# Editing an antibody Fv against HPr

The target is the phosphocarrier protein HPr from Clostridia.

Target sequence: MKTEKITLKNETGLHARPASEIVKIASKYQSTINLIVDGKTINAKSILNIMAAGIKSSTEIEIQCDGADEESAMKELLKAFENNFGE

Starting Fv, numbered sequentially along each chain: VH: EVQLVESGGGLVQPGGSLRLSCVASGFTLSNYDMNWVRQAPGKGLEWLSYIFDIFDITYYADSVKGRFTISRDNAKNSMYLQMNSLRAEDTAVYYCVRGLGDSSIPRFSGGLDSWGQGTLVTVSS VL: DIVMTQSPLSLPVTPGEPASISCRSSQSFINVFVKLFDWYLQKPGQSPQLLIYLASKRASGVPDRFSGSGSGTDFTLKISRVEAEDVGVYYCMQSYDPYTFGQGTRLEIK

Every structure here, and every gain, loss or tie in binding, is computed rather than measured.

## Step 1: heavy-chain Y50L and F55T, light-chain V34W

Y50L, F55T and V34W together give a much worse predicted binder, with no reliable pose. In the starting design, heavy-chain Phe55 lies against the target's Ala16, Ser20 and Ile47, heavy-chain Tyr50 grazes Ile47, and light-chain Val34 rests on target Ala52. Removing two rings may leave gaps, and tryptophan may crowd its site, but we cannot separate these effects.

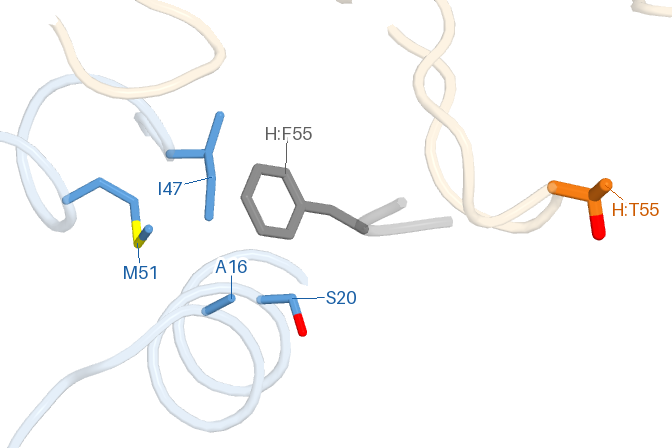
Heavy-chain F55T, overlaid on the earlier pose near target Ala16, Ser20, Ile47 and Met51, with the old side chain gray, the new one orange and the target's residues blue. Throughout, dashed lines are the polar contacts of just the one model drawn; the description keeps to bonds found in a majority of the models.

## Step 2: light-chain Y96Q

For Y96Q, we'd expect stronger binding than the starting design's. Light-chain Tyr96 packs against target Asn49 and makes a backbone hydrogen bond to target Ser46. Glutamine instead hydrogen-bonds twice to Asn49, once through backbone, so an amide seems a better partner for this polar spot than a ring. The edit carries forward.

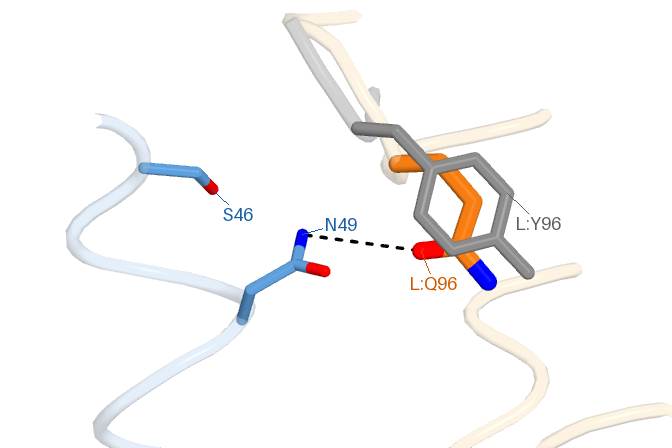
Light-chain Y96Q with target Ser46 and Asn49.

## Step 3: heavy-chain D53S and G101E, light-chain F33Y

The computed call on D53S, G101E and F33Y is strongly unfavorable, and the complex cannot be placed confidently. Heavy-chain Asp53 hydrogen-bonds to target Ser20, and heavy-chain Gly101 brushes target Met51. Light-chain Phe33 sits among the target's Val37, Lys40, Ile42, Ala53 and Ile55. A new charge or hydroxyl could be costly in such largely nonpolar surroundings, though no edit is isolated.

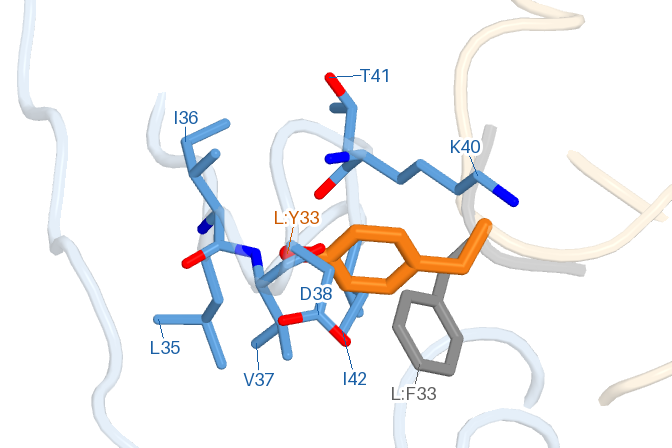
Light-chain F33Y, overlaid on the earlier pose near target Val37, Lys40, Thr41 and Ile42.

## Step 4: light-chain F33A

With F33A, predicted affinity sinks below that of the best design so far. Alanine keeps the backbone hydrogen bond to target Thr41 and the packing on Lys40 and Ile42, but loses Val37, Ala53 and Ile55. Light-chain Val34 picks up Ala53, apparently too little compensation in this background. Phe33 stays for now.

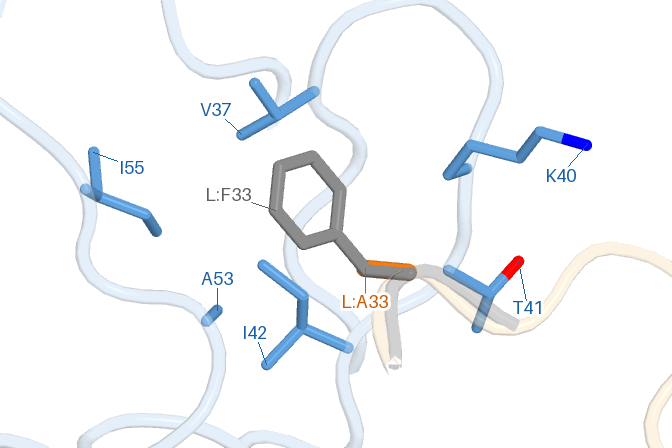
Light-chain F33A with target Val37, Lys40, Thr41, Ile42, Ala53 and Ile55.

## Step 5: heavy-chain D33S

The model says D33S leaves the interface about as strong as before. Heavy-chain Asp33 touches target Leu48, whereas serine makes no lasting contact. A carboxylate against a leucine probably contributes little. The edit is not kept.

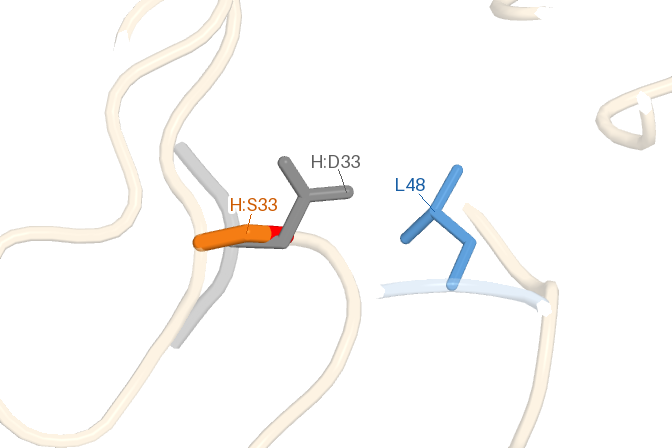
Heavy-chain D33S beside target Leu48.

## Step 6: heavy-chain D53F, light-chain I30L

Per the model, D53F with I30L greatly enhances recognition of the target. Heavy-chain position 53 trades its hydrogen bond to target Ser20 for packing on target Ala16. Heavy-chain Tyr59 now also packs against target Ile47 and hydrogen-bonds to its backbone. Light-chain position 30 has no stable contact either way. More nonpolar coverage of the target's helix is a plausible explanation, but the credit belongs to the pair, and both carry forward.

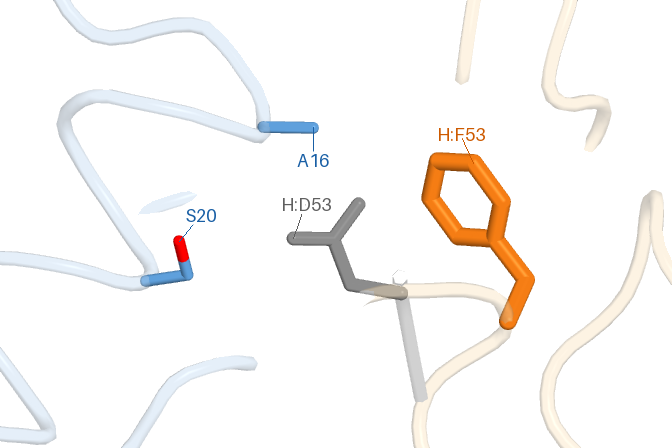
Heavy-chain D53F with target Ala16 and Ser20.

## Step 7: heavy-chain D33E and Y50V, light-chain Y99F

D33E, Y50V and Y99F make a much worse predicted binder than the best design so far. Heavy-chain Tyr50 by now covers target Ile47 and Leu48, and valine reaches neither. Heavy-chain Phe52 shifts from target Ala16 and Met51 toward Leu48. The other two edited positions keep their contacts with Leu48, so the missing ring is the leading suspect, though unproven.

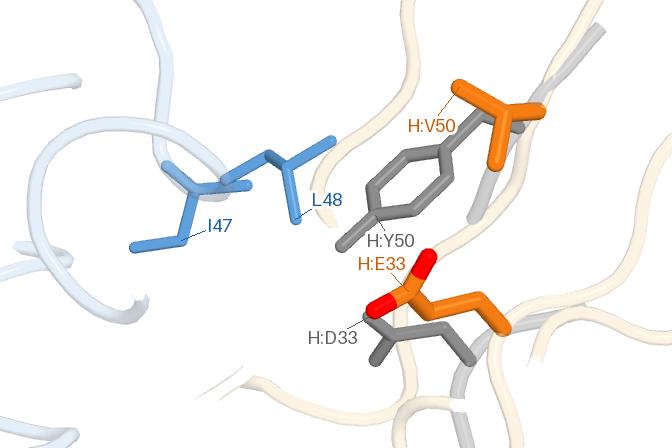
Heavy-chain Y50V and D33E with target Ile47 and Leu48.

## Step 8: heavy-chain F52I, light-chain D97Q and Y99M

With F52I, D97Q and Y99M, we'd expect far weaker binding, and no dependable pose emerges. Heavy-chain Phe52 spans target Ala16, Ile47 and Met51. Light-chain Tyr99 meets target Leu48, and light-chain Asp97 only skims target Asn43. Aliphatic side chains may not replace the two broad rings, but the blame cannot be divided.

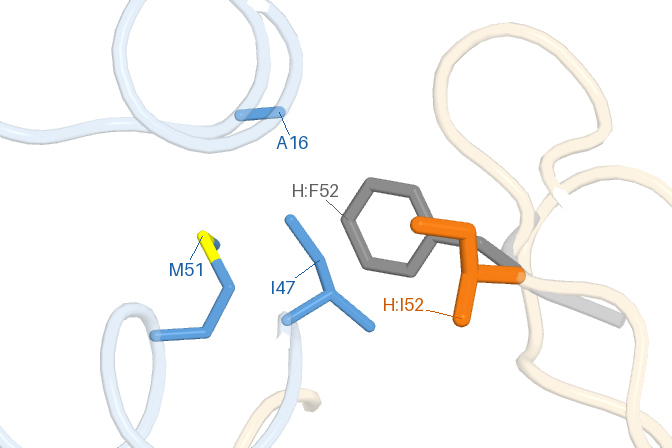
Heavy-chain F52I, overlaid on the earlier pose near target Ala16, Ile47 and Met51.

## Step 9: heavy-chain F108Y

The computed verdict on F108Y is strongly unfavorable. Heavy-chain Phe108 nestles against target Leu48, Met51 and Ala52, while tyrosine retains only a slight touch on Ala52. Light-chain Leu36 also loses target Asn49. This nonpolar patch probably offers the hydroxyl neither room nor a partner.

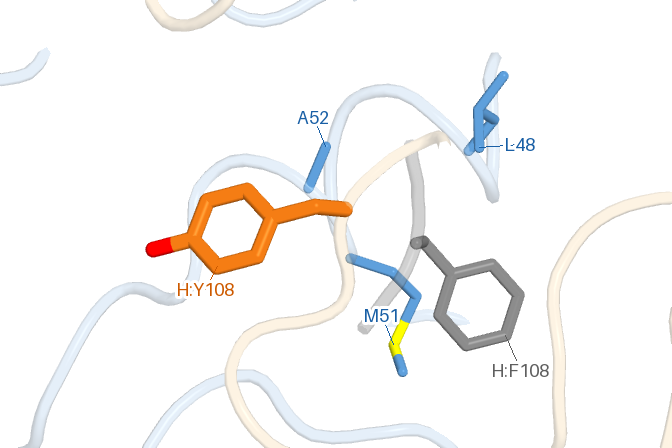
Heavy-chain F108Y with target Leu48, Met51 and Ala52.

## Step 10: heavy-chain F55L

The F55L variant's predicted affinity falls far below that of the best design so far. Heavy-chain Phe55 lies along the target's helix over Ala16, Arg17 and Ser20, and leucine keeps only Ser20. The ring's reach and flat face seem to matter beyond hydrophobicity alone.

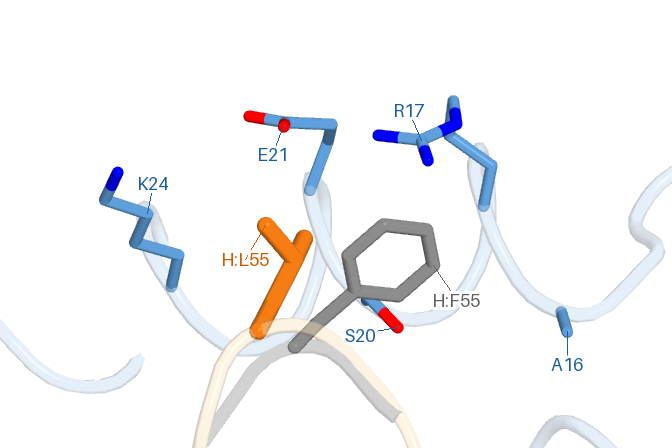
Heavy-chain F55L with target Ala16, Arg17, Ser20, Glu21 and Lys24.

## Step 11: light-chain V32G

The model says V32G severely weakens the interface, leaving the pose uncertain. Light-chain Val32 hardly touches target Lys40 and Thr41, so lost contacts explain little. Glycine may loosen the loop that holds its neighbors, Asn31 and Phe33, in backbone hydrogen bonds with Thr41.

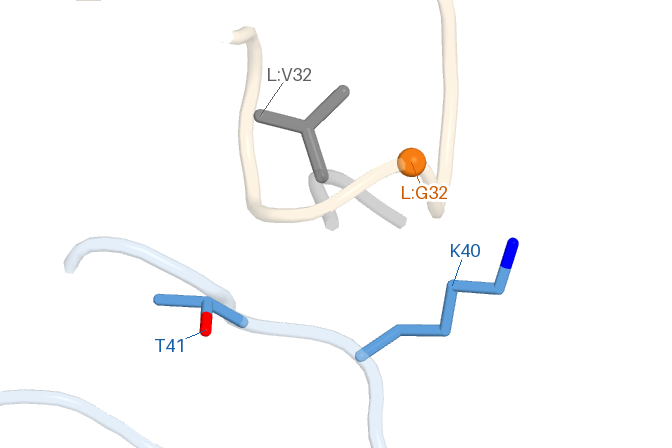
Light-chain V32G, overlaid on the earlier pose near target Lys40 and Thr41.

## Step 12: heavy-chain F52L and F108V, light-chain Y99I

Per the model, F52L, F108V and Y99I greatly impair recognition, and no convincing pose remains. The three original rings collectively cover the target's Ala16, Ile47, Leu48, Met51 and Ala52. Shrinking them all probably leaves this hydrophobic surface poorly filled.

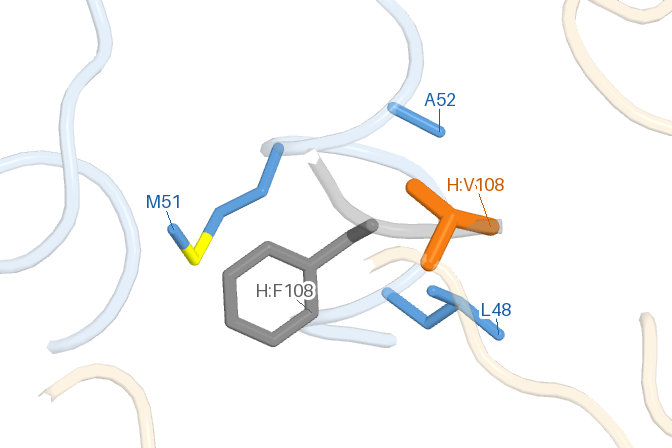
Heavy-chain F108V with target Leu48, Met51 and Ala52.

## Step 13: light-chain L30W

L30W yields a much worse predicted binder, without a trustworthy pose. Light-chain Leu30 makes no persistent target contact, so contacts do not explain this. Tryptophan's bulk may distort CDR-L1.

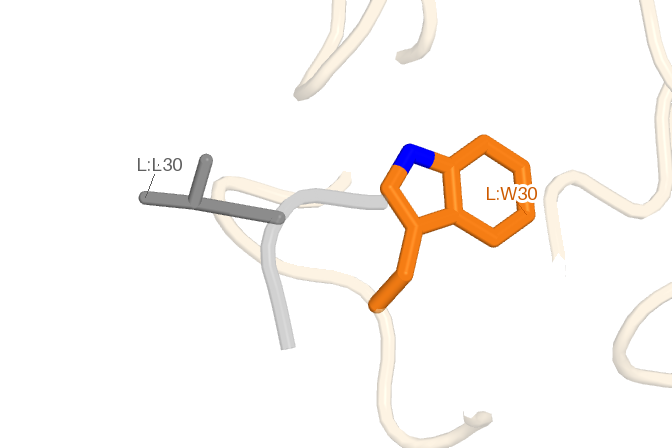
Light-chain L30W, overlaid on the earlier pose, with no target residue close enough to draw.

## Step 14: light-chain V34I

For V34I, we'd expect far weaker binding than for the best design so far, and the model cannot settle on a pose. Light-chain Val34 sits against target Ala52, and isoleucine adds just one carbon. The fit is probably tight, consistent with the tryptophan variant in step 1.

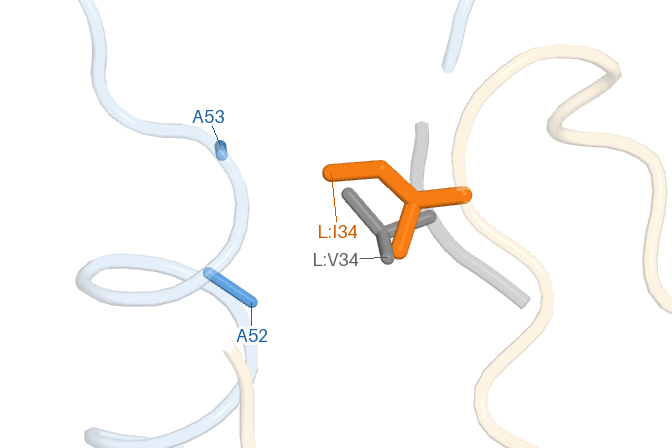
Light-chain V34I, overlaid on the earlier pose near target Ala52 and Ala53.

## Step 15: light-chain N31T

The computed call on N31T is strongly unfavorable. Light-chain Asn31 pairs backbone to backbone with target Thr41, while threonine only grazes it. Contacts shift elsewhere too, with heavy-chain Phe55 leaving target Ala16 and heavy-chain Ile57 leaving target Ile47. A β-branched side chain may reshape the loop enough to break the backbone bond and tilt the Fv.

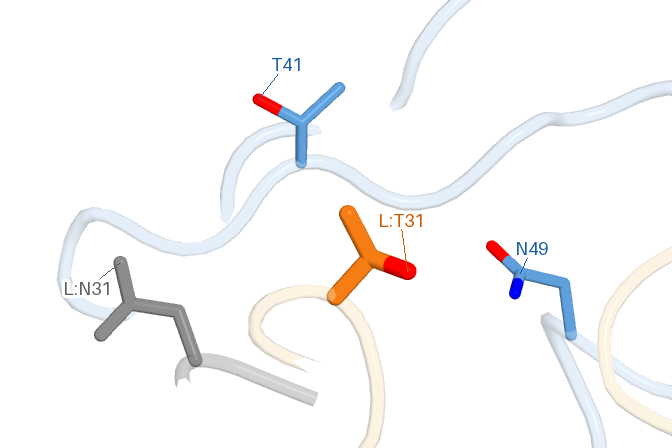
Light-chain N31T near target Thr41 and Asn49, with the old binder overlaid on the new pose.

## Step 16: heavy-chain D33N and F52V, light-chain D97S

With D33N, F52V and D97S, predicted affinity drops steeply. Heavy-chain Val52 holds target Ile47 but loses Ala16 and Met51, and heavy-chain Asn33 still just brushes target Leu48. Heavy-chain Tyr50 also loses Ile47, and heavy-chain Ile57 loses target Val23 and Lys24. Light-chain Ser97 gains a hydrogen bond to target Asn43, which apparently cannot offset so much lost packing.

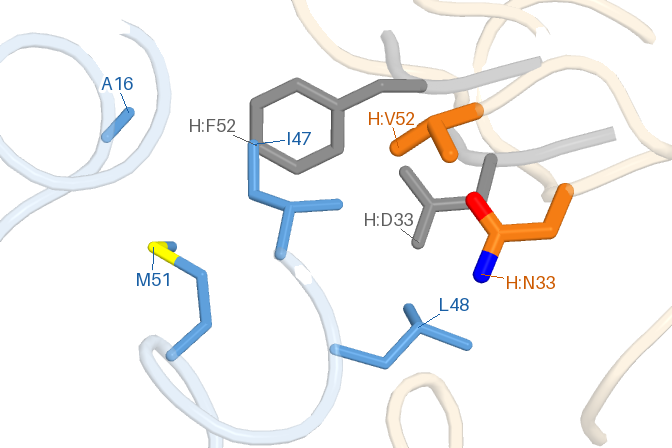
Heavy-chain F52V and D33N with target Ala16, Ile47, Leu48 and Met51.

## Step 17: heavy-chain F108Y, light-chain F33A

The model says F108Y with F33A greatly weakens the interface. Heavy-chain Tyr108 keeps target Ala52 but loses Leu48 and Met51. Light-chain Ala33 retains only target Ile42 and the backbone bond to Thr41. F108Y alone brings a large predicted loss, so it could account for much of this one.

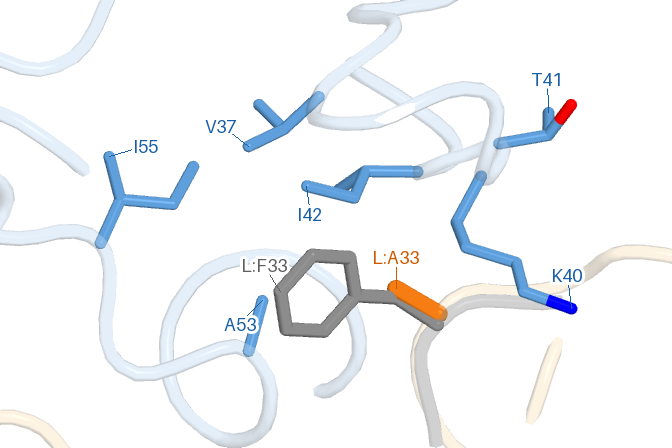
Light-chain F33A with target Val37, Lys40, Thr41, Ile42, Ala53 and Ile55.

## Step 18: light-chain F33A, D97N and Y99F

Per the model, F33A, D97N and Y99F together enhance recognition over the best design so far. Ala33 again keeps only target Ile42 and the Thr41 backbone bond. Asn97, like aspartate, skims target Asn43, and Phe99, like tyrosine, packs on target Leu48. The contacts do not explain the gain. Shedding a charge and a hydroxyl may make burial cheaper, but no edit earns individual credit, and F33A alone is unfavorable in step 4's earlier background. All three are kept.

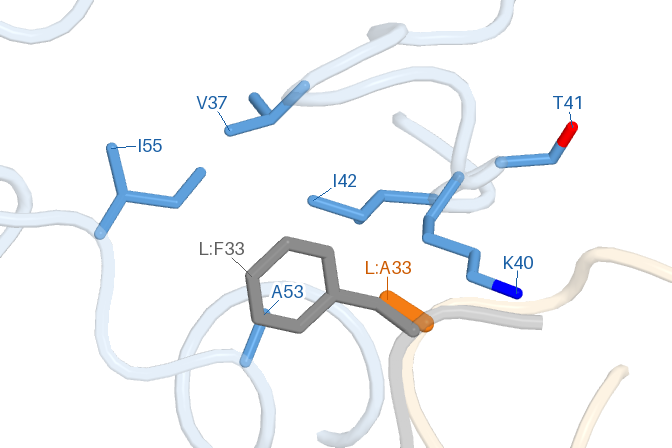
Light-chain F33A with target Val37, Lys40, Thr41, Ile42, Ala53 and Ile55.

## The final design

The best design overall carries heavy-chain D53F and light-chain I30L, F33A, Y96Q, D97N and Y99F. It has a confidently modelled interface and is predicted to bind far better than the start.

Final sequences: VH: EVQLVESGGGLVQPGGSLRLSCVASGFTLSNYDMNWVRQAPGKGLEWLSYIFFIFDITYYADSVKGRFTISRDNAKNSMYLQMNSLRAEDTAVYYCVRGLGDSSIPRFSGGLDSWGQGTLVTVSS VL: DIVMTQSPLSLPVTPGEPASISCRSSQSFLNVAVKLFDWYLQKPGQSPQLLIYLASKRASGVPDRFSGSGSGTDFTLKISRVEAEDVGVYYCMQSQNPFTFGQGTRLEIK

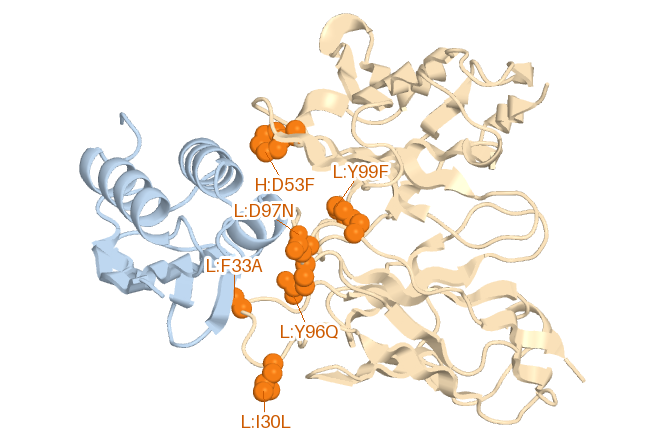
The final complex, with the target pale blue, the binder pale orange and side chains that differ from the start as orange spheres.

## What this target wants

The predictions favor aromatic coverage of the target's helical face: Ala16, Ser20, Ile47, Leu48, Met51 and Ala52. Heavy-chain Phe55 and Phe108 have the clearest support from single edits. Evidence for heavy-chain Tyr50, Phe52 and Phe53, and for light-chain Phe99, comes from combinations. Heavy-chain Ile57 and Tyr59 add contacts around Ile47.

At the polar edge, the predictions favor light-chain Gln96 bonding to target Asn49, and a CDR-L1 backbone paired with target Thr41. That loop does best with Asn31, Val32 and a compact Val34, while position 33 can do without its ring in the right combination.

They disfavor shrinking the heavy-chain rings, adding a hydroxyl at heavy-chain 108, enlarging light-chain 34, and putting tryptophan at light-chain 30 or glycine at 32, even though those last two positions make little or no contact with HPr.